The target is a BspA family leucine-rich repeat surface protein from an unclassified Spiroplasma, possibly a single domain of it. The binding site spans loops of neighbouring repeats, where many small and polar residues lie among a few larger hydrophobic ones.

Target sequence: MWQGPSQFNQDLSTWDVSRVTSMLSVFAGATSFNGNISNWDVSNVTDMLSMFNGSLKFDQDLSKWNVSNVRSVGGMFAGASSFNGNISTWDVSNVRSMSGMFTGCFLFNRDLSNWNVSSVEDMVGTFANTLAFNQDLSTWDVSTNVRIMTGMFAGSVLFDQDLSKWDVSNVLDHTHFAVGSAISNSNKLPKFKNFFINNTI

The binder is a nanobody (VHH) that starts as: QVQLVESGGGLVQPGGSLRLSCVDSRSIFSNFILNWYRQAPGKERELVAALDSGGITPYADSVKGRFTISRDNAKNTVYLQMRDLKPEDTAVYYCNLLDLRDPGDFPWGQGTQVTVSS

Co-folded model of the target and the binder:
Amino acid sequence: MWQGPSQFNQDLSTWDVSRVTSMLSVFAGATSFNGNISNWDVSNVTDMLSMFNGSLKFDQDLSKWNVSNVRSVGGMFAGASSFNGNISTWDVSNVRSMSGMFTGCFLFNRDLSNWNVSSVEDMVGTFANTLAFNQDLSTWDVSTNVRIMTGMFAGSVLFDQDLSKWDVSNVLDHTHFAVGSAISNSNKLPKFKNFFINNTI
Amino acid sequence: QVQLVESGGGLVQPGGSLRLSCVDSRSIFSNFILNWYRQAPGKERELVAALDSGGITPYADSVKGRFTISRDNAKNTVYLQMRDLKPEDTAVYYCNLLDLRDPGDFPWGQGTQVTVSS
């Protein structure tokens, strides 16, 4: 496991990463990084936690990445405020945590409607402060394993999609789910149950 | 326990200026997204300004050109400089500081009242 330097901005297109199993924090804090890694073979990677956390300039097309073995993408693009790379093709069916995946991705607005999120347990802050995001997520199956949606769309000012048909009966914490979004306090919100998690701590 | 303390609100005439401050009990701002929200009477809370760790500052259209978000990392303080204030800017203003290393931590303070007389 290694972490890239904060000023690292090279074209790494010829690197052979095909044997790598963890990309934990590899470019975390690499504030100038926007190297071409679009053709990396990431098919053996199981962990992409914080991979581009704080990579302010990163904006590469990742549509060719095979992420089908990835289990964690928590914070993967958190603070990657320039990121709008194509990830619509990703197989995320083995992902367990999406906590903070796109927090602060100011420009991100890619179609995620075909993502299979049924294995995800944690969606805390997933789209918090995504200022351009407004893609249809009504087809997402969040009924099986998702337990936490705290702040999921907090500050997602343009997000105006109808989530009222989501089965959120198993979600235990939805504090500030959509504060500051276009769906805040509207009939487009999921029909959350009242669990008293935040009142007892 | 995170505590956010907003200050600097008050009563002001149209065209006037105020500077709001937000002090956070946490000592490190380098991995935060800094936000100012406001909530007018009978309205939903809305984002008015954000500042990322690299200095990009998006603003709501209603305040663009009049409001400036900034920070002083040595004082752990976030500012909202408001100029050319209008009656429609009357609201309780809240800061919200998102730690990119712990994205589930969404603390809110008590807010500070800004009232612009008509």

Residues are numbered sequentially along each chain, not by an antibody scheme. All structures and binding effects here are computed predictions, not laboratory measurements. Each candidate mutates the running best, which at first is the starting nanobody.

## Candidate 1

Binder Ile33 in CDR1 rests on target Thr103, Gly104 and Phe106. Binder Leu100 in CDR3 touches target Ala78 and Gly79, and its backbone hydrogen-bonds to target Asn53. What does Ile33→Met + Leu100→Phe do?

Predicted affinity decreases sharply, and no reliable binding arrangement emerges. The longer methionine or the broad ring may crowd the surface, but their effects cannot be separated.

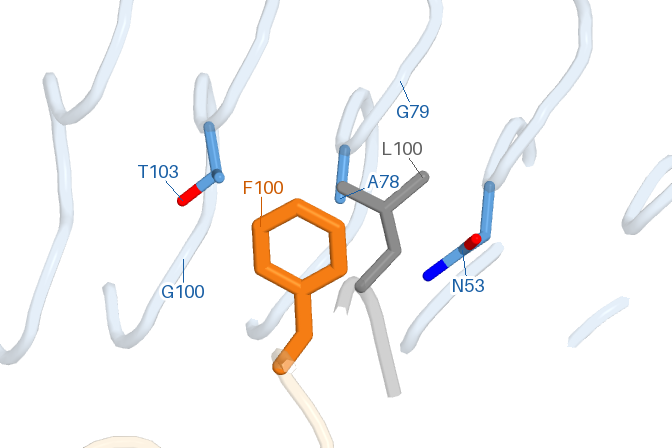
Leu100→Phe is overlaid on the earlier pose, with the old side chain gray, the new one orange, and target residues including Asn53, Ala78 and Gly79 blue. Here and below, any dashes link polar atoms that lie close in one sampled model; the description keeps to bonds found in a majority of the models.

## Candidate 2

In the binder's CDR2, Asp52 hydrogen-bonds to target Ser81 and lies against target Phe106. How does Asp52→Leu + Leu100→Tyr fare, given that it also replaces the leucine on target Ala78 and Gly79?

The pair is expected to hurt badly, leaving the nanobody's placement uncertain. Leucine cannot make aspartate's hydrogen bond, and tyrosine may be too bulky for its site.

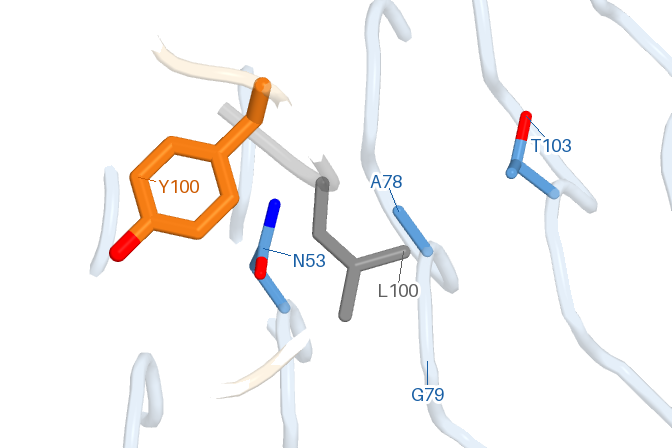
Leu100→Tyr is overlaid on the earlier pose beside target Asn53, Ala78, Gly79 and Thr103.

## Candidate 3

Binder Ile33 sits on the target loop carrying Thr103 and Phe106, while binder Leu98 in CDR3 only grazes target Thr103, Ala128 and Asn129. What follows from Ile33→Pro + Leu98→Met?

Predicted affinity falls steeply, with no dependable complex to inspect. Proline restricts the backbone and could distort CDR1, though methionine may contribute too.

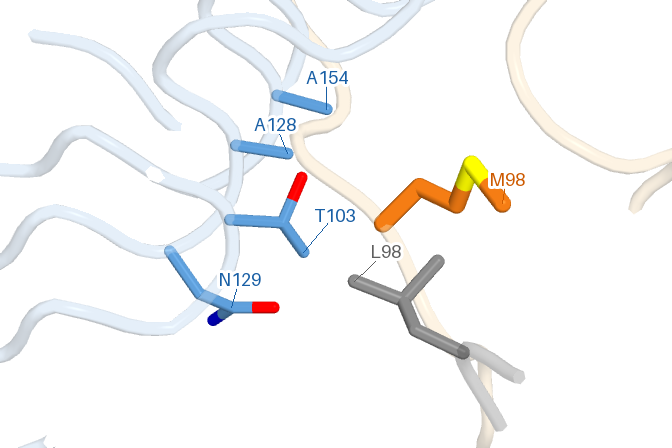
Leu98→Met is overlaid on the earlier pose near target Thr103, Ala128, Asn129 and Ala154.

## Candidate 4

Binder Asn35 in CDR1 hydrogen-bonds to target Asn129. What is the effect of Asn35→Asp, which keeps the size and adds a charge?

This mutation alone is expected to hurt greatly, and the binding mode becomes unclear. Aspartate lacks the amide's hydrogen-bond donor, and its charge is probably costly to bury.

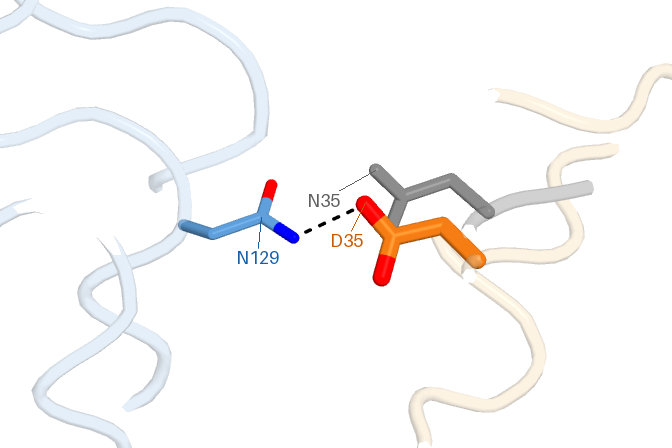
Asn35→Asp is shown with target Asn129.

## Candidate 5

What happens when Asp52→Tyr alone replaces the binder aspartate that meets target Ser81 and Phe106?

Predicted affinity decreases by a wide margin, and the nanobody finds no convincing position. A ring might in principle stack on target Phe106, but this spot seems to suit a short hydrogen-bond acceptor.

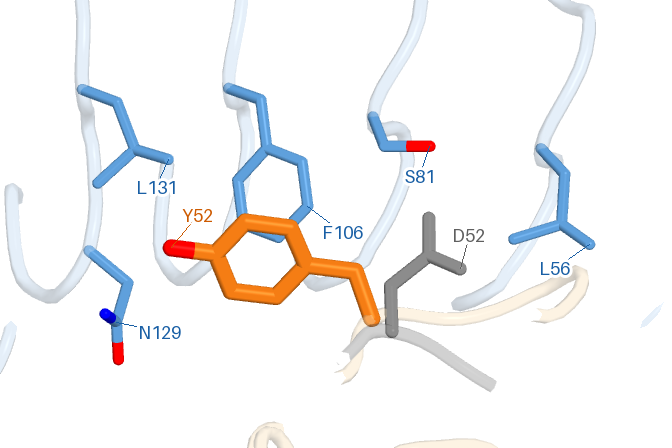
Asp52→Tyr is overlaid on the earlier pose near target Leu56, Ser81 and Phe106.

## Candidate 6

Binder Gly104 in CDR3 scarcely reaches target Val124 and Thr150. How does Gly104→Tyr affect binding?

Predicted affinity increases, making this the running best. The tyrosine lies against target Asp122 and Val124 and hydrogen-bonds to the aspartate. Binder Leu100 gains contact with target Thr103, while binder Pro103 and Phe106 lose target Gly100 and Thr150, respectively. Tyrosine plausibly suits this mixed patch by offering both a nonpolar face and a polar tip.

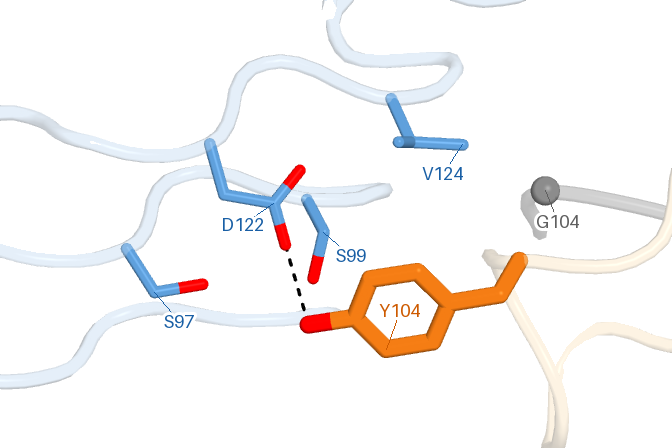
Gly104→Tyr appears with target Ser97, Ser99, Asp122 and Val124.

## Candidate 7

Binder Ser53 in CDR2 just brushes target Leu56, and binder Tyr104 engages target Asp122 and Val124. What comes of Ser53→Asp + Tyr104→Leu?

The combination is expected to hurt. The new aspartate meets target Leu56 and the leucine keeps target Val124, but the bond to target Asp122 disappears, and binder Pro103 leaves target Ser99. These losses may outweigh the added contact.

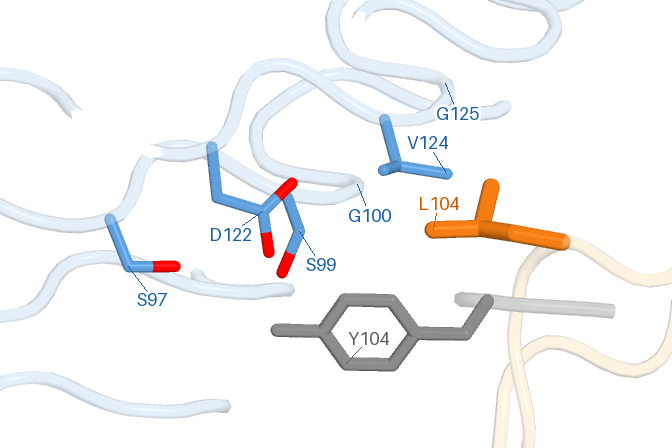
Tyr104→Leu is drawn near target Ser99, Asp122 and Val124.

## Candidate 8

What if Tyr104→Asp replaces the binder ring that contacts target Asp122 and Val124?

Predicted affinity decreases. Only a faint contact with target Val124 remains. The short side chain covers little surface, and its charge may be repelled by target Asp122.

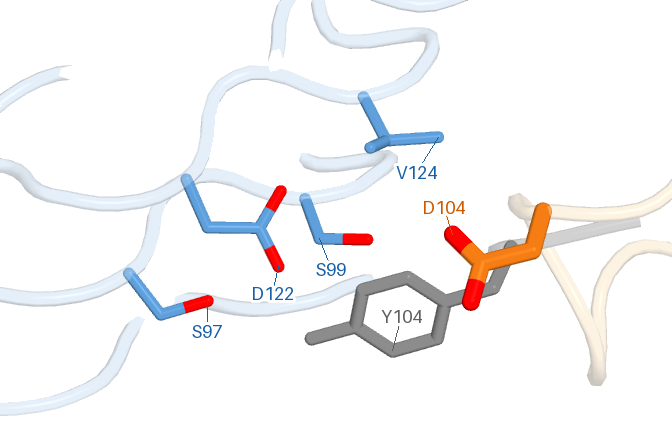
Tyr104→Asp is shown beside target Ser97, Ser99, Asp122 and Val124.

## Candidate 9

Binder Leu100 now rests on target Ala78 and Thr103, with its backbone bonded to target Asn53. How does Leu100→Arg fare?

A large decrease in predicted affinity follows, without a trustworthy bound structure. A long, charged side chain probably fits poorly where leucine covers small, uncharged residues.

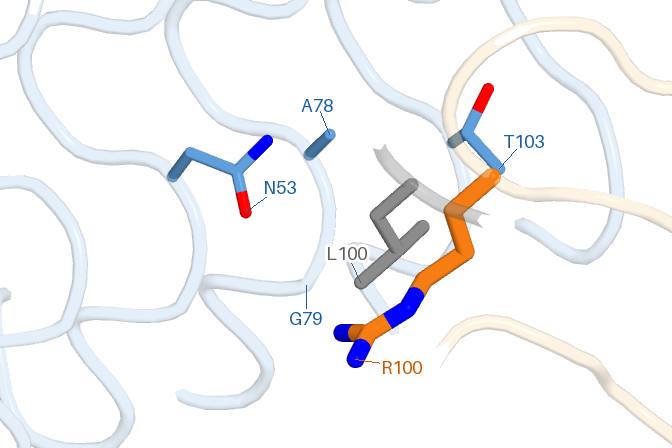
Leu100→Arg appears with target Asn53, Ala78, Gly79 and Thr103.

## Candidate 10

Binder Asp52 contacts target Ser81 and Phe106, and binder Leu100 contacts target Asn53, Ala78 and Thr103. What does Asp52→Tyr + Leu100→Ile bring?

It is expected to hurt severely, and the interface cannot be modelled with confidence. The tyrosine alone has a similar effect in candidate 5, so this says little about isoleucine.

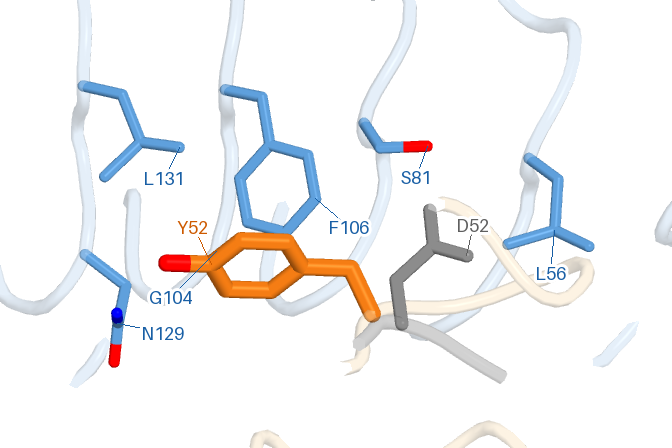
Asp52→Tyr is overlaid on the earlier pose near target Ser81, Phe106 and Leu131.

## Candidate 11

With binder Ser53 grazing target Leu56, and binder Tyr104 on target Asp122 and Val124, what does Ser53→Gln + Tyr104→Arg do?

The pair is expected to help, and both mutations enter the running best. Glutamine lies against target Leu56 and hydrogen-bonds to the backbone of target Gly79. Arginine keeps target Val124 but not the bond to target Asp122. Binder Pro103 regains target Gly100, while binder Ile33 loses a contact with target Asn129. Glutamine's reach and arginine's positive charge near an acid could each contribute.

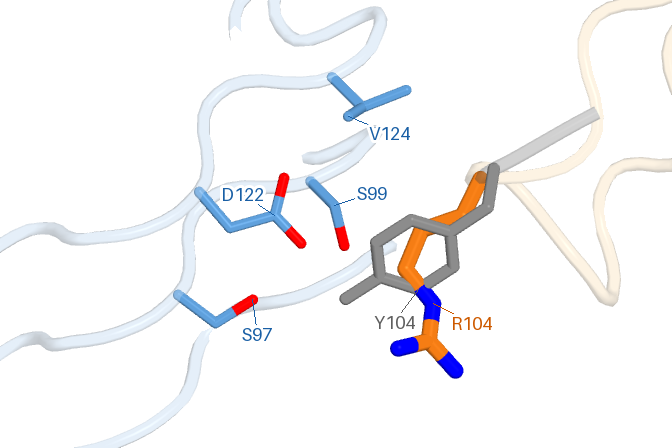
Tyr104→Arg is drawn with target Ser97, Ser99, Asp122 and Val124.

## Candidate 12

Binder Leu100 meets target Asn53, Ala78, Gly79 and Thr103, and binder Arg104 leans on target Val124. What results from Leu100→Glu + Arg104→Leu?

Predicted affinity drops greatly. The nanobody sits differently, with the glutamate hardly reaching target Asn129 and the leucine skimming target Val179 and Gly180. Together with candidate 9, this suggests that binder position 100 tolerates charge poorly, although the second mutation may share the blame.

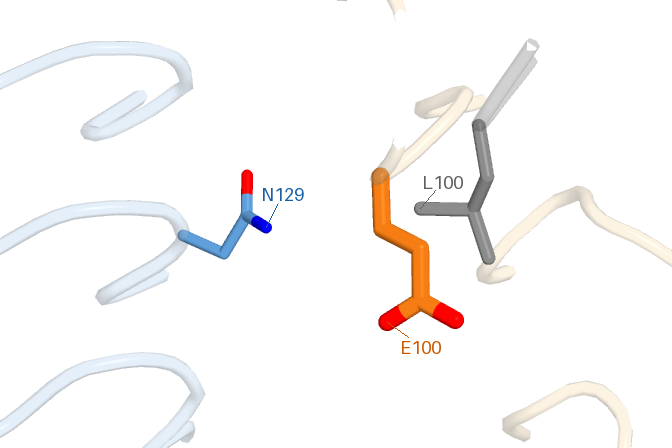
Leu100→Glu is shown near target Asn129, with the earlier binder overlaid on this candidate's pose.

## Candidate 13

Binder Ile33 covers target Thr103 and Gly104, while binder Leu98 lightly touches target Thr103 and Asn129. How does the more polar pair Ile33→Gln + Leu98→Ser perform?

It is expected to hurt substantially, and no clear docking arrangement remains. The two original side chains may form a hydrophobic patch that polar replacements cannot maintain.

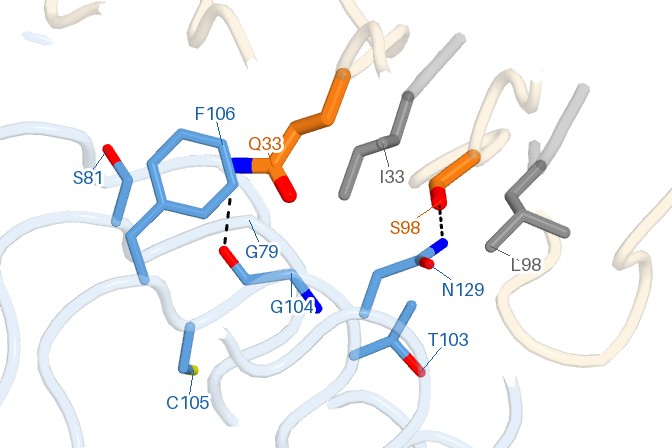
Ile33→Gln + Leu98→Ser appears near target Thr103, Gly104, Phe106 and Asn129.

## Candidate 14

What does Leu100→Pro do at the binder residue that bonds to target Asn53 and covers target Ala78, Gly79 and Thr103?

Predicted affinity decreases. Proline retains the backbone bond and target Ala78 but loses the other contacts, probably because its reach is shorter. Binder Leu98 gains target Thr103, while binder Gln53 slips off target Leu56.

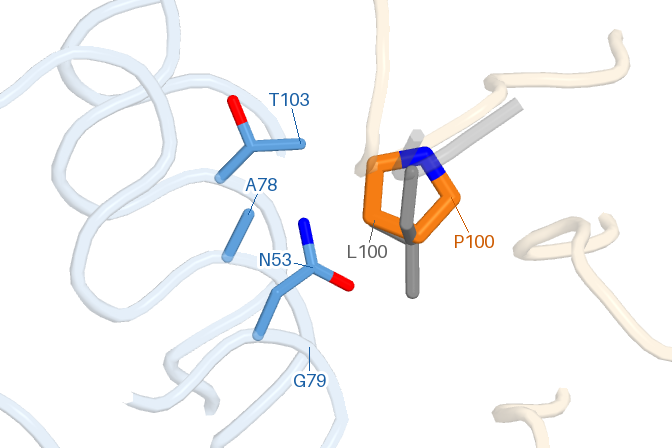
Leu100→Pro is shown with target Asn53, Ala78, Gly79 and Thr103.

## Candidate 15

Binder Ala50 in CDR2 has only marginal contact with target Phe106 and Asn129, and binder Arg104 rests on target Val124. What is the effect of Ala50→Leu + Arg104→Met?

These mutations are expected to hurt. Yet leucine now presses against both of its target neighbours and methionine keeps target Val124, so the contacts do not explain the result.

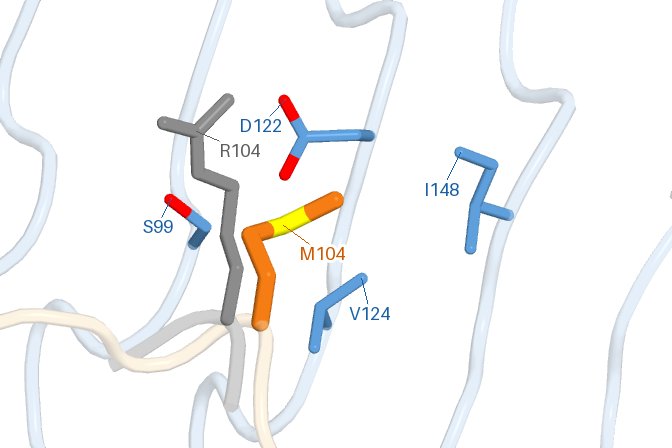
Arg104→Met is drawn beside target Ser99, Asp122, Val124 and Ile148.

## Candidate 16

Binder Ile33 touches target Thr103 and Gly104, and binder Arg104 touches target Val124. Where does Ile33→Leu + Arg104→Gly lead?

Predicted affinity is about unchanged, and the running best stays. Leucine shifts onto target Phe106 and Asn129, while glycine scarcely reaches target Val124. A gain at one position may offset a loss at the other, or both effects may be small.

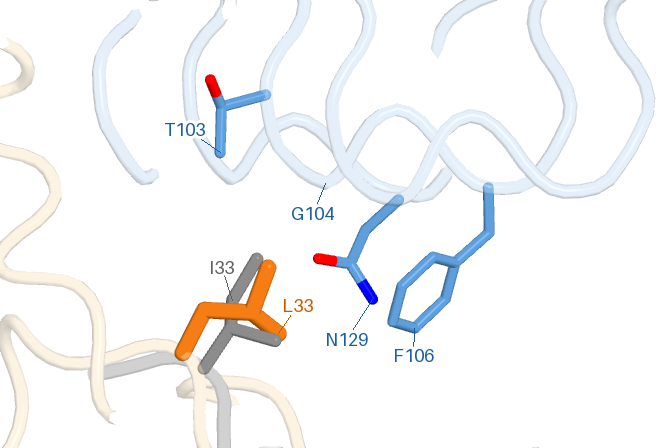
Ile33→Leu appears with target Thr103, Gly104, Phe106 and Asn129.

## Candidate 17

Neither Arg101 nor Asp105 in the binder's CDR3 makes a lasting target contact. What happens with Arg101→Phe + Asp105→Asn?

Predicted affinity increases, and both mutations are kept. Phenylalanine settles against target Asn53, the new asparagine has no consistent target partner, and binder Leu98 closes onto target Thr103 and Asn129. The ring's contact or a better-seated loop may be responsible, but neither mutation is tested alone.

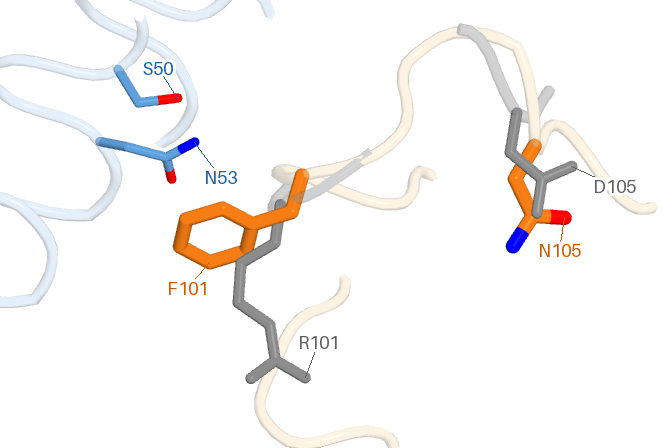
Arg101→Phe + Asp105→Asn is shown with target Ser50 and Asn53.

## What this target wants

Candidate 17 is the overall best, with predicted affinity far above that of the start. It carries Ser53→Gln + Arg101→Phe + Gly104→Arg + Asp105→Asn, and its interface is modelled with confidence.

Final sequence: QVQLVESGGGLVQPGGSLRLSCVDSRSIFSNFILNWYRQAPGKERELVAALDQGGITPYADSVKGRFTISRDNAKNTVYLQMRDLKPEDTAVYYCNLLDLFDPRNFPWGQGTQVTVSS

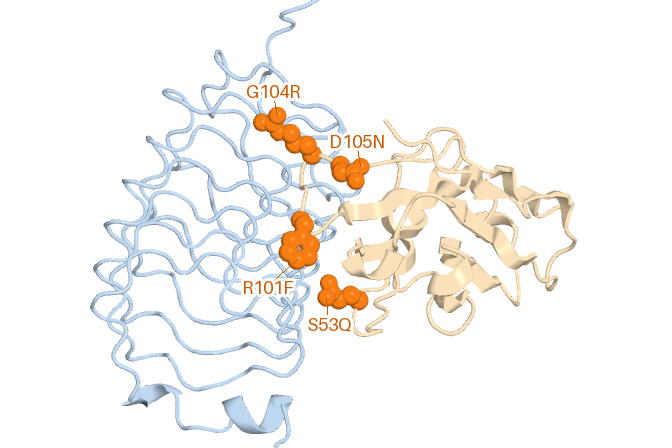
The whole final complex shows the target in pale blue, the binder in pale orange, and side chains that differ from the start as orange spheres.

The modelled interface extends into the nanobody's framework, which no candidate mutates. Binder Tyr37 hydrogen-bonds to the backbone of target Gly155, and binder Glu44 to target Ser184 and Asn185. Binder Arg45, Leu47 and Trp108 together cover target Val157, His176 and Val179.

In the binder's loops, the predictions favor keeping two short polar residues: Asn35 for target Asn129, and Asp52 for target Ser81. Around them they favor aliphatic side chains, with isoleucine or possibly leucine at binder position 33 and leucine at 98 and 100. Binder Ile56 and Pro58, also untested, lie against target Phe106.

The predicted gains come from positions that begin with little or no contact. Binder position 104 does well with tyrosine or arginine facing target Asp122 and Val124, and the arginine forms a salt bridge to that aspartate in the final model. Binder Gln53 on target Leu56 and binder Phe101 on target Asn53 are also favored, though each, like the arginine, arrives as half of a pair.

The predictions argue against aspartate at binder position 35 or 104, tyrosine at 52, and charge or proline at 100. Less certainly, because they appear only in pairs, rings at 100 and polar residues at 33 and 98 are also disfavored.